The target was 2-amino-4-hydroxy-6-hydroxymethyldihydropteridine pyrophosphokinase from a Planctomycetota bacterium.

Target sequence: MKIAYIALGSNVGDRGLILRRAIDLLRRRDGIVLRRVSALLETTPVGGPAHQRNYLNGAVEVETTLAPAELLSAMMEIEATLGRDRQAEQRWGPRTCDLDLLLMDDVIMETAELTLPHPRLHLRRFVLEPLAMIAPQAQHPVRFQTVAEILAELKD

Starting minibinder: GGEVEVELRRETRRNPIRIRLKIGRESVEVPIPMRKPLSKKHKRAMRKLSKELVRAMRRHRKAGASPKSRRELLRVLRKMAKVLRKAAR

In silico complex, binder last:
């Protein structure tokens, strides 16, 4: 079993409902045990088109038997499911949920599909803040720093 | 081909640092029964080596797992193991 950290974000539709559904789908996925869920934070968009809605961002800690590529695949299926909810029965427009695999114990991985640790984790306050709520002592295996230490060094 | 997975596994409750290195089909496990966190000096050395490791992993993937890129990858891993063994003394 490995401990993994996943960032969540949404800036369209009912952001809170979308993120709660994403968390529920993670909880129900075979091979995943949901351990901790951060508070959701409203953040201003980083980059992209002007006049975007603010994001709701959060982080979760999961325990998993899935390999890194398998966990990524499960996350992509959840994203696709939430995109398809707008087509099936939901009253809202397109739904976007971003799930990013941040850390998976001390795995360092470079494949075509997956880079671990997430290559921009240490640059993103909107990821580090919710992650620090649930796992301030989690280690970044390339930087040899805790999440809390990285957040404290982050420039605005 | 040429994909590499390296796991610097930390066993949280019994062994604060336990390093497992898996490169393609080869696996090297370096159990380091550390009773304390790494010193600032050793953390700094490991940060530098971890950045070198990431670069070596990327080159190995791009090079299609060439013997030269594999030797570079293993050289970095040996340096990391040496630092961790010194830190464990």
């Amino acid at each position: 079993m490995k401990i993994a950290y996943i960032a969540l974000g949404s800036n369209v539709g009912d952001r809170g409902l979308i993120l709660r559904r994403a968390i529920d789908l993670l909880r129900r996925r075979d091979g995943i045990v949901l351990r901790r869920v951060s508070a959701l934070l409203e953040t201003t968009p980083v980059g992209g088109p002007a006049h975007q809605r603010n994001y709701l961002n959060g982080a979760v800690e999961v325990e998993t038997t899935l390999a890194p590529a398998e966990l990524l695949s499960a996350m992509m299926e959840i994203e696709a499911t939430l995109g398809r909810d707008r087509q099936a029965e939901q009253r809202w427009g397109p739904r976007t949920c971003d799930l990013d695999l941040l850390l998976m114990d001390d795995v360092i991985m470079e494949t075509a599909e997956l880079t671990l640790p997430h290559p921009r984790l240490h640059l993103r306050r909107f990821v580090l803040e919710p992650l620090a709520m649930i796992a301030p002592q989690a280690q970044h295996p390339v930087r040899f720093q805790t999440v809390a230490e990285i957040l404290a060094e982050l420039k605005d | 081909g040429g994909e590499v997975e390296v796991e610097l596994r930390r066993e949280t409750r019994r062994n604060p640092i336990r390093i497992r290195l898996k490169i393609g089909r080869e696996s090297v496990e370096v159990p380091i029964p550390m009773r304390k966190p790494l010193s600032k000096k050793h953390k700094r050395a490991m940060r530098k080596l971890s950045k070198e490791l990431v670069r070596a992993m990327r080159r190995h993937r791009k090079a299609g797992a060439s013997p030269k890129s594999r030797r570079e990858l293993l050289r970095v891993l040996r340096k990391m193991a040496k630092v961790l063994r010194k830190a464990a003394r």

All structures and binding outcomes reported here were computed, and none was measured.

## Variant 1

E7->R + R47->W + S50->G scored far above the starting design and became the template for further substitutions. On the binder's first strand, E7 had paired with target K2 but lay near the like-charged target D105. Arginine formed salt bridges with target D105 and D106, probably outweighing its own proximity to K2. On the first helix, W47 gave up a hydrogen bond to the target R143 backbone but spread its ring against target H122, V142 and R143. G50 kept little contact with V142 and may have made room for that ring. The individual contributions were not separated.

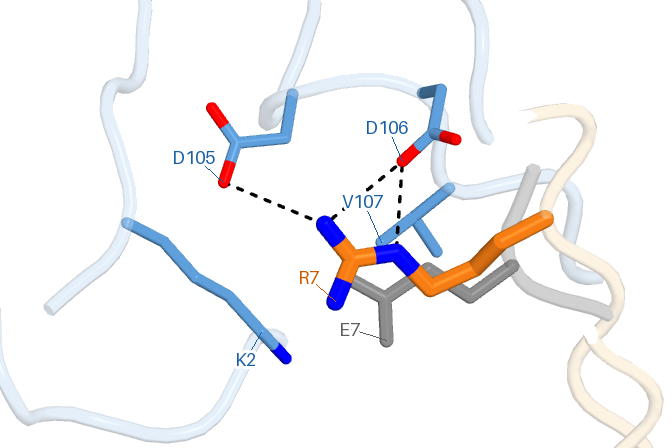
E7->R, with the old side chain in gray, the new one in orange, and target K2, D105, D106 and V107 in blue. Here and below, any dashes link polar atoms that lie close in one sampled model; the text counts only contacts that most of the models share.

## Variant 2

V6->L + R7->L + R61->Q scored far below the template, and the binder could not be placed reliably. In the template, V6 lay against target I108, R7 paired with the target aspartates, and R61 on the first helix paired with target E110. Removing both positive charges was a plausible cause.

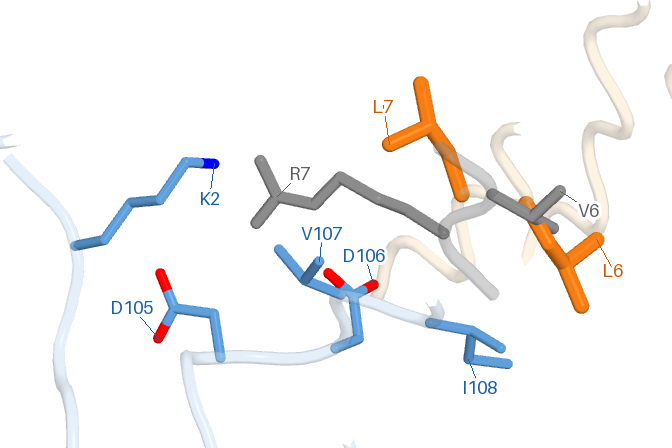
R7->L and V6->L with target K2, D105, D106, V107 and I108.

## Variant 3

The combination V6->I + R7->E + V54->L scored below the template. I6 retained the backbone hydrogen bond to target I108 but lost the packing, and L54 on the first helix only grazed target E110, where valine had rested. E7 paired with target K2 again in place of D105 and D106, suggesting that the aspartates were the more useful partners.

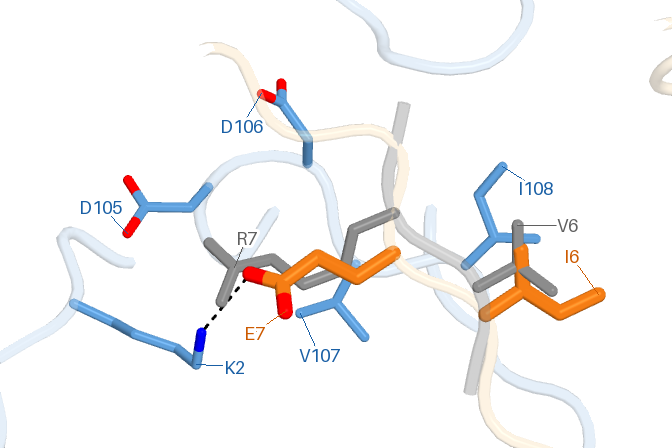
R7->E and V6->I near target K2, D105, D106 and I108.

## Variant 4

With L38->V + K43->E, the design scored far below the template and had no dependable binding mode. Binder L38, in a loop, and K43, on the first helix, had both contacted target F144, with K43 also hydrogen-bonding to its backbone. Valine has less reach and glutamate cannot donate such a bond, so either could have disturbed this patch.

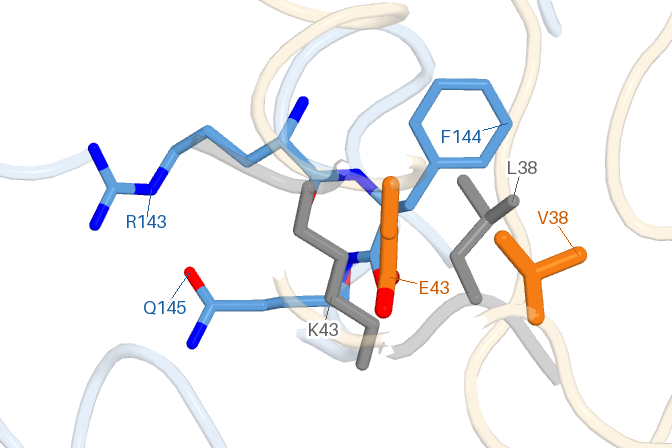
K43->E and L38->V, overlaid on the template's pose, with target R143, F144 and Q145.

## Variant 5

R9->H + W47->Q + V54->Y scored below the template. On the first strand, H9 kept a backbone hydrogen bond with target D106 but no longer packed against it. Q47 bonded to the target R143 backbone while losing tryptophan's contacts with target H122 and V142. Y54 reached beyond target E110 to I108, T115, V142 and the L116 backbone, apparently without offsetting the losses.

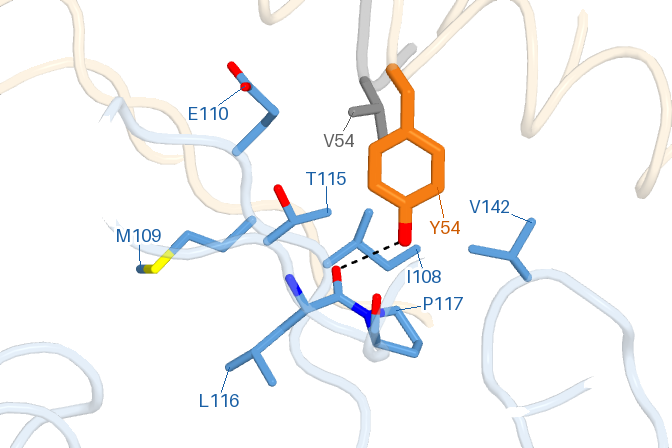
V54->Y among target I108, E110, T115, L116 and V142.

## Variant 6

The pair L8->M + R61->E scored far below the template, with no reliable placement. Binder L8 had extended from the first strand to target I108 and F144. Glutamate at position 61 would be expected to repel target E110, arginine's former partner, although the more flexible methionine may also have contributed.

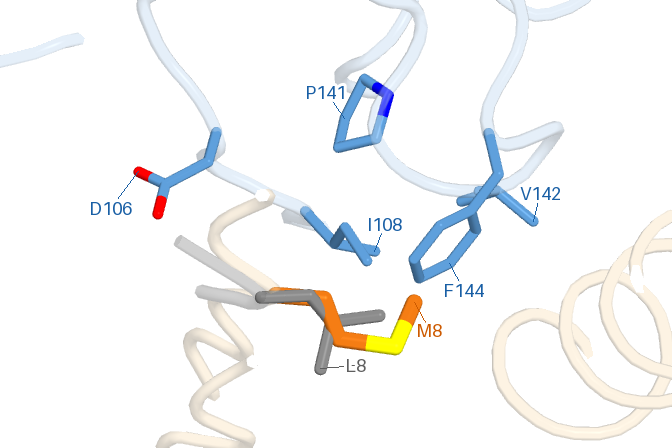
L8->M with target D106, I108 and F144.

## Variant 7

E5->Y + W47->Q scored far below the template. Binder position 5, on the first strand, shifted its contact from target V107 to M109, and R7 lost its hold on target D105 and V107. Q47 again reached target R143 but not H122 or V142. The drop exceeded that of variant 5, suggesting that the accompanying substitutions also mattered.

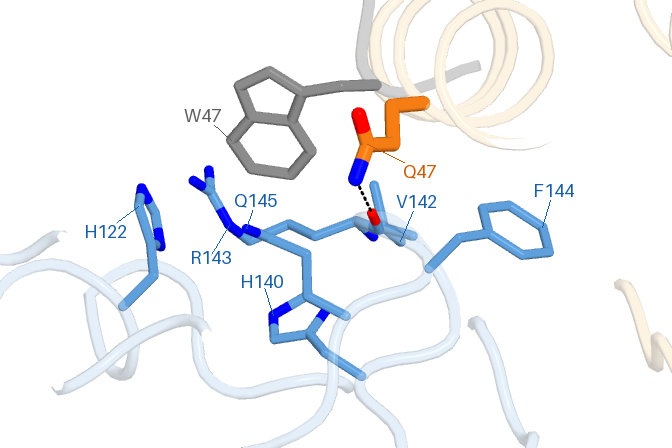
W47->Q beside target H122, V142 and R143.

## Variant 8

Introducing V6->Y + L53->Y gave a design that scored far below the template and could not be positioned with confidence. V6 had packed against and backbone-bonded to target I108, which L53 on the first helix only brushed. The aromatic rings may have been too bulky for this space.

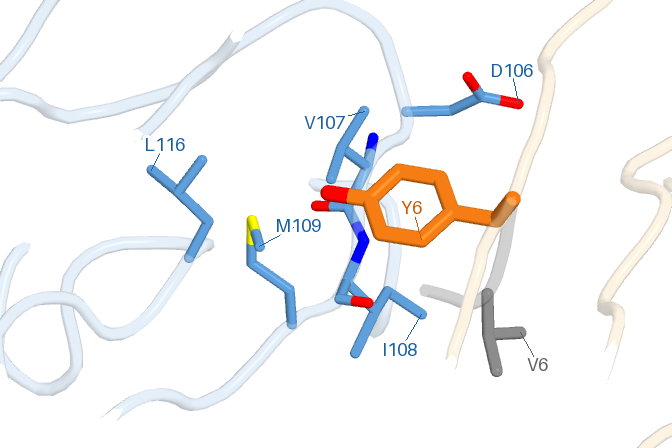
V6->Y, superimposed on the template's pose, with target V107, I108 and M109.

## Variant 9

V54->I + R61->G scored below the template. Isoleucine rested against target E110 as valine had, whereas glycine lost the salt bridge to E110 and the packing against target T111 and A112. The contacts therefore pointed to binder position 61, where glycine may also have loosened the helix.

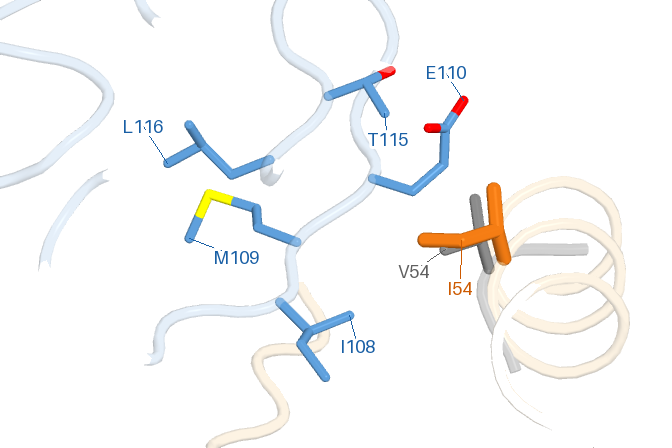
V54->I near target I108, E110 and T115.

## Variant 10

L8->I + R9->K scored above the template and replaced it. I8 contacted target I108 and F144 just as leucine had, and K9 stayed against target D106 but lost a backbone hydrogen bond to it. These contacts did not explain the gain, though β-branched isoleucine generally suits a strand better than leucine does.

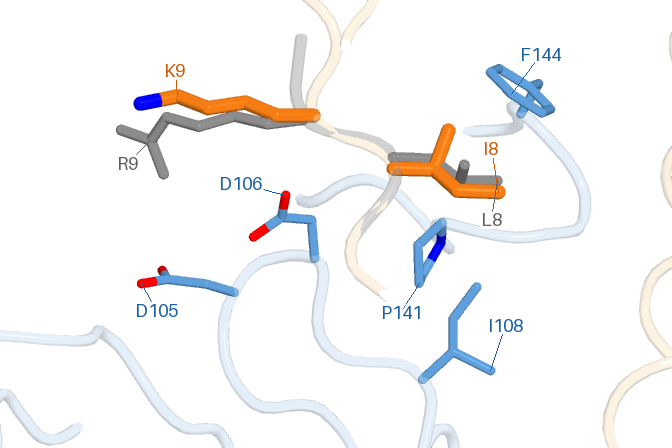
L8->I and R9->K with target D106, I108 and F144.

## Variant 11

P16->L + R25->N scored far above the template, and both substitutions were carried forward. Neither binder position 16, on the second strand, nor position 25, in a loop, made a consistent target contact before or after. However, binder I17 now packed against target F144. Proline lacks the backbone NH used in strand pairing, so its removal may have settled the strand, but its effect was not separated from that of N25.

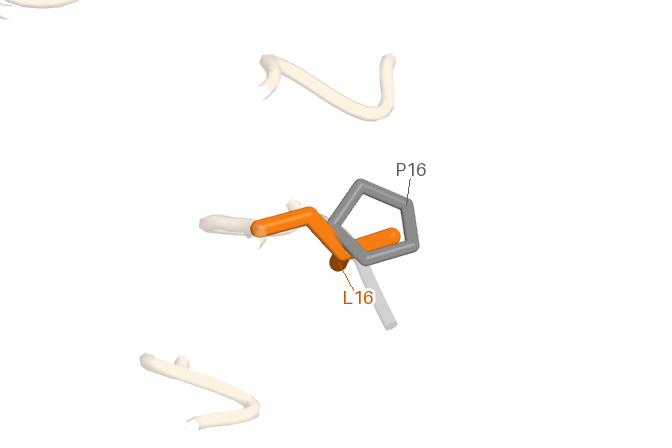
P16->L, with no target residue near enough to be drawn.

## Variant 12

The design carrying R7->Q + K43->H scored far below the template. Neutral Q7 still lay against target D106 and V107 but lost the salt bridges to D105 and D106. H43 remained against target F144, while its hydrogen bond moved to the target R143 backbone. Since packing survived at both sites, lost positive charge was a likely cause.

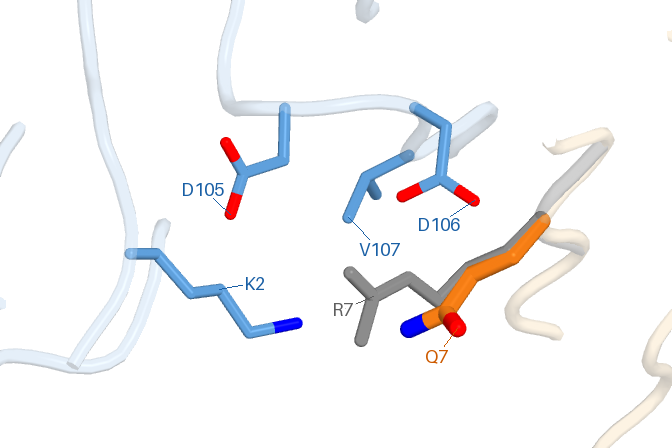
R7->Q beside target K2, D105, D106 and V107.

## Variant 13

K43->V + V54->H + R58->Y scored far below the template. The short V43 lost the hydrogen bond to target F144 and scarcely reached it. Further along the helix, Y58 gave up arginine's salt bridge to target E110, and binder R61 lost its own as well. H54 hydrogen-bonded to E110 and contacted target I108, seemingly too little compensation.

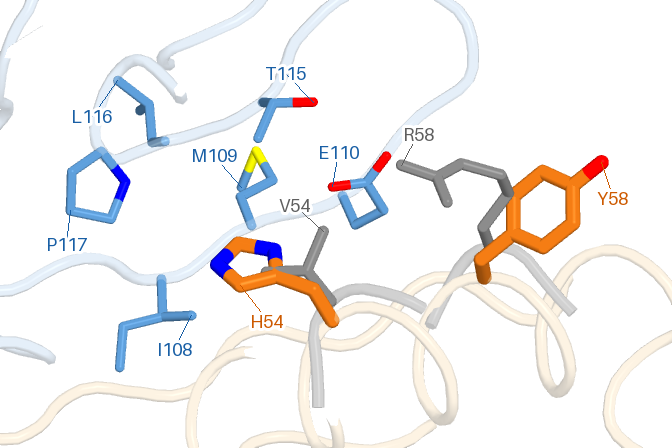
V54->H and R58->Y around target I108, E110 and T115.

## Variant 14

Together, E5->R + L38->F + L84->H scored far below the template. R5 still contacted target V107 and F38 still contacted target F144, which H84 on the second helix met more closely than leucine had. Elsewhere, binder R7 lost its salt bridge to target D105, and I8 its backbone pairing with target D106. The strand may have shifted, but the contacts did not identify the substitution responsible.

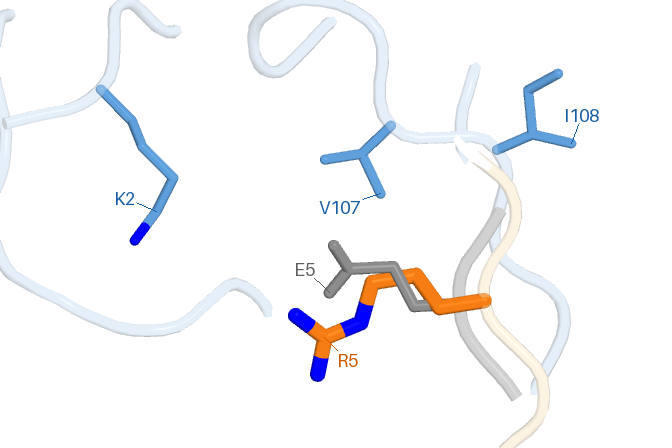
E5->R with target K2, V107 and I108.

## Variant 15

K9->E + K43->M + M46->L scored far below the template. E9 gained a backbone hydrogen bond to target D106 but brought a negative charge next to it, and binder R7 lost its pairing with target D105. On the first helix, M43 and L46 preserved the packing against target F144, but lysine's hydrogen bond was gone. Repulsion and the missing bond could both have contributed.

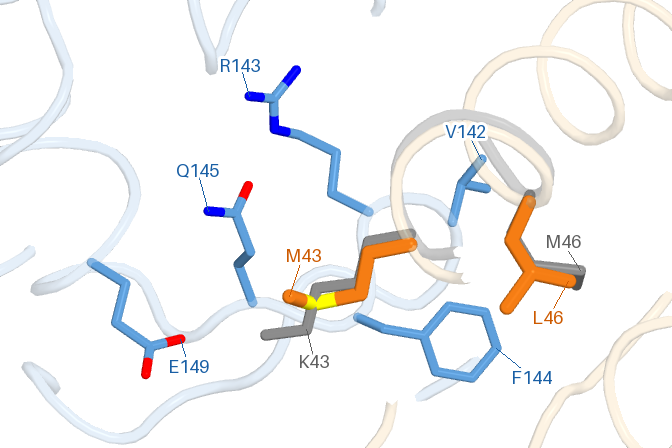
K43->M and M46->L near target V142, R143 and F144.

## Variant 16

With I8->F + R61->T, the binder scored far below the template. The larger F8 still contacted target I108 and F144, but its hydrogen bond with target D106 was no longer backbone-to-backbone, and binder R7 lost target D105. Short, neutral T61 hardly reached target E110, consistent with a need for a long basic side chain there.

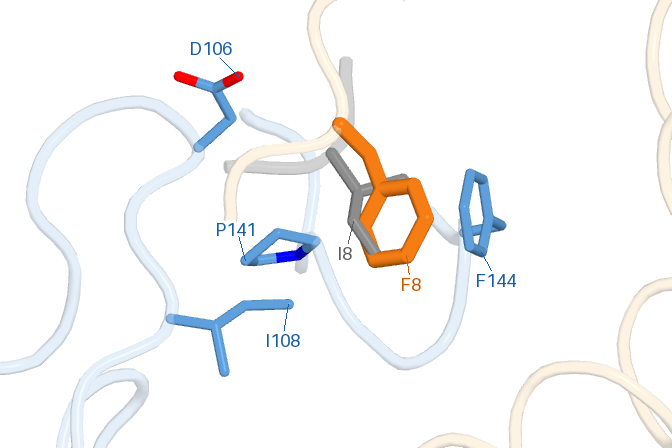
I8->F among target D106, I108, P141 and F144.

## Variant 17

V6->I + W47->R scored far below the template. I6 kept valine's contacts with target I108, whereas R47 left target H122 and V142 and lay against target Q145 and the like-charged R143. Hydrogen bonds from binder I8 and K43 to the target backbone also disappeared, as did the I17 contact with target F144. Loss of tryptophan seemed the likelier cause.

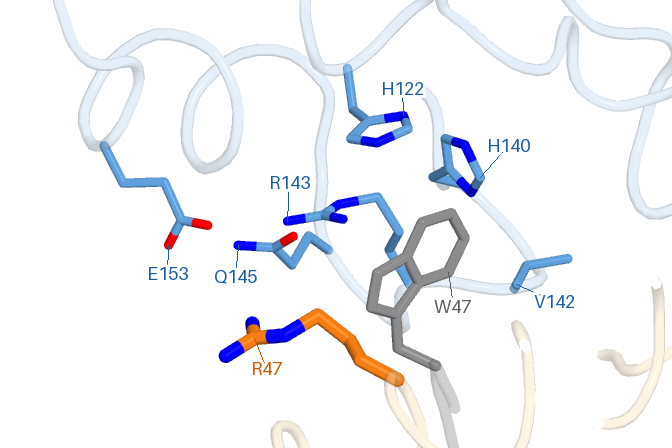
W47->R with target H122, V142, R143 and Q145.

## Variant 18

V4->L + E5->I scored about level with the template and was not retained. Binder position 4, on the first strand, only skimmed target M109 before and after, and I5 had less contact with target V107 than glutamate had. Binder R7 lost its salt bridge to target D105 here too, so that loss alone probably did not explain the earlier drops.

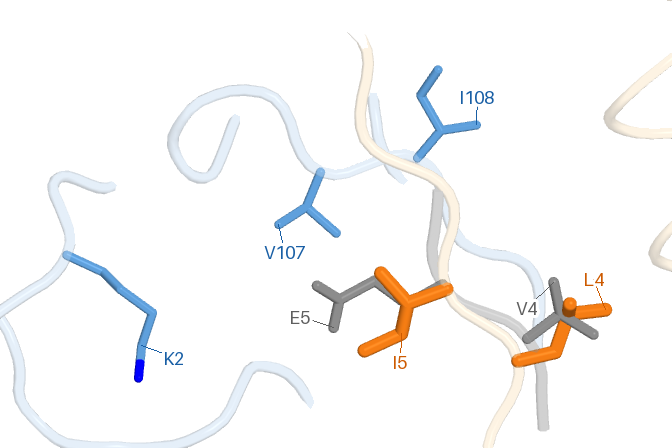
E5->I and V4->L beside target K2, V107 and I108.

## Final design

Variant 11 was the best design overall and scored far above the start, with a confidently predicted interface. It carried E7->R + L8->I + R9->K + P16->L + R25->N + R47->W + S50->G.

Final sequence: GGEVEVRIKRETRRNLIRIRLKIGNESVEVPIPMRKPLSKKHKRAMWKLGKELVRAMRRHRKAGASPKSRRELLRVLRKMAKVLRKAAR

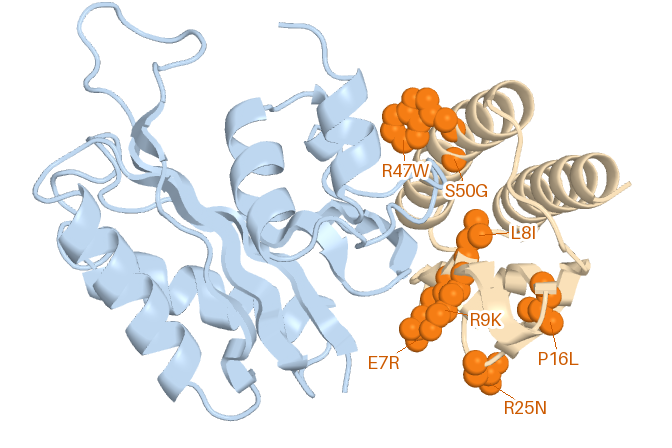
The final complex, with the target in pale blue, the binder in pale orange, and side chains that differ from the start as orange spheres.

Substitutions were always tested in groups, so preferences at single positions remained inferences. The predictions favored a binder strand paired through its backbone with target D106 and I108, carrying compact hydrophobic V6 and I8, and basic R7 and K9 by the target aspartates. On the first helix, they favored a large aromatic at position 47 against target H122, V142 and R143, accompanied by G50. They also favored V54 and M57 packed against target E110, with R58 and R61 pairing with its charge. Target F144 was best surrounded by hydrophobic binder residues I8, I17, L38 and M46, with K43 bonding to its backbone and no proline at position 16.

The predictions disfavored designs with neutral or acidic residues at binder positions 7, 43 or 61, aromatic rings at 6 or 8, or glutamine or arginine in place of W47.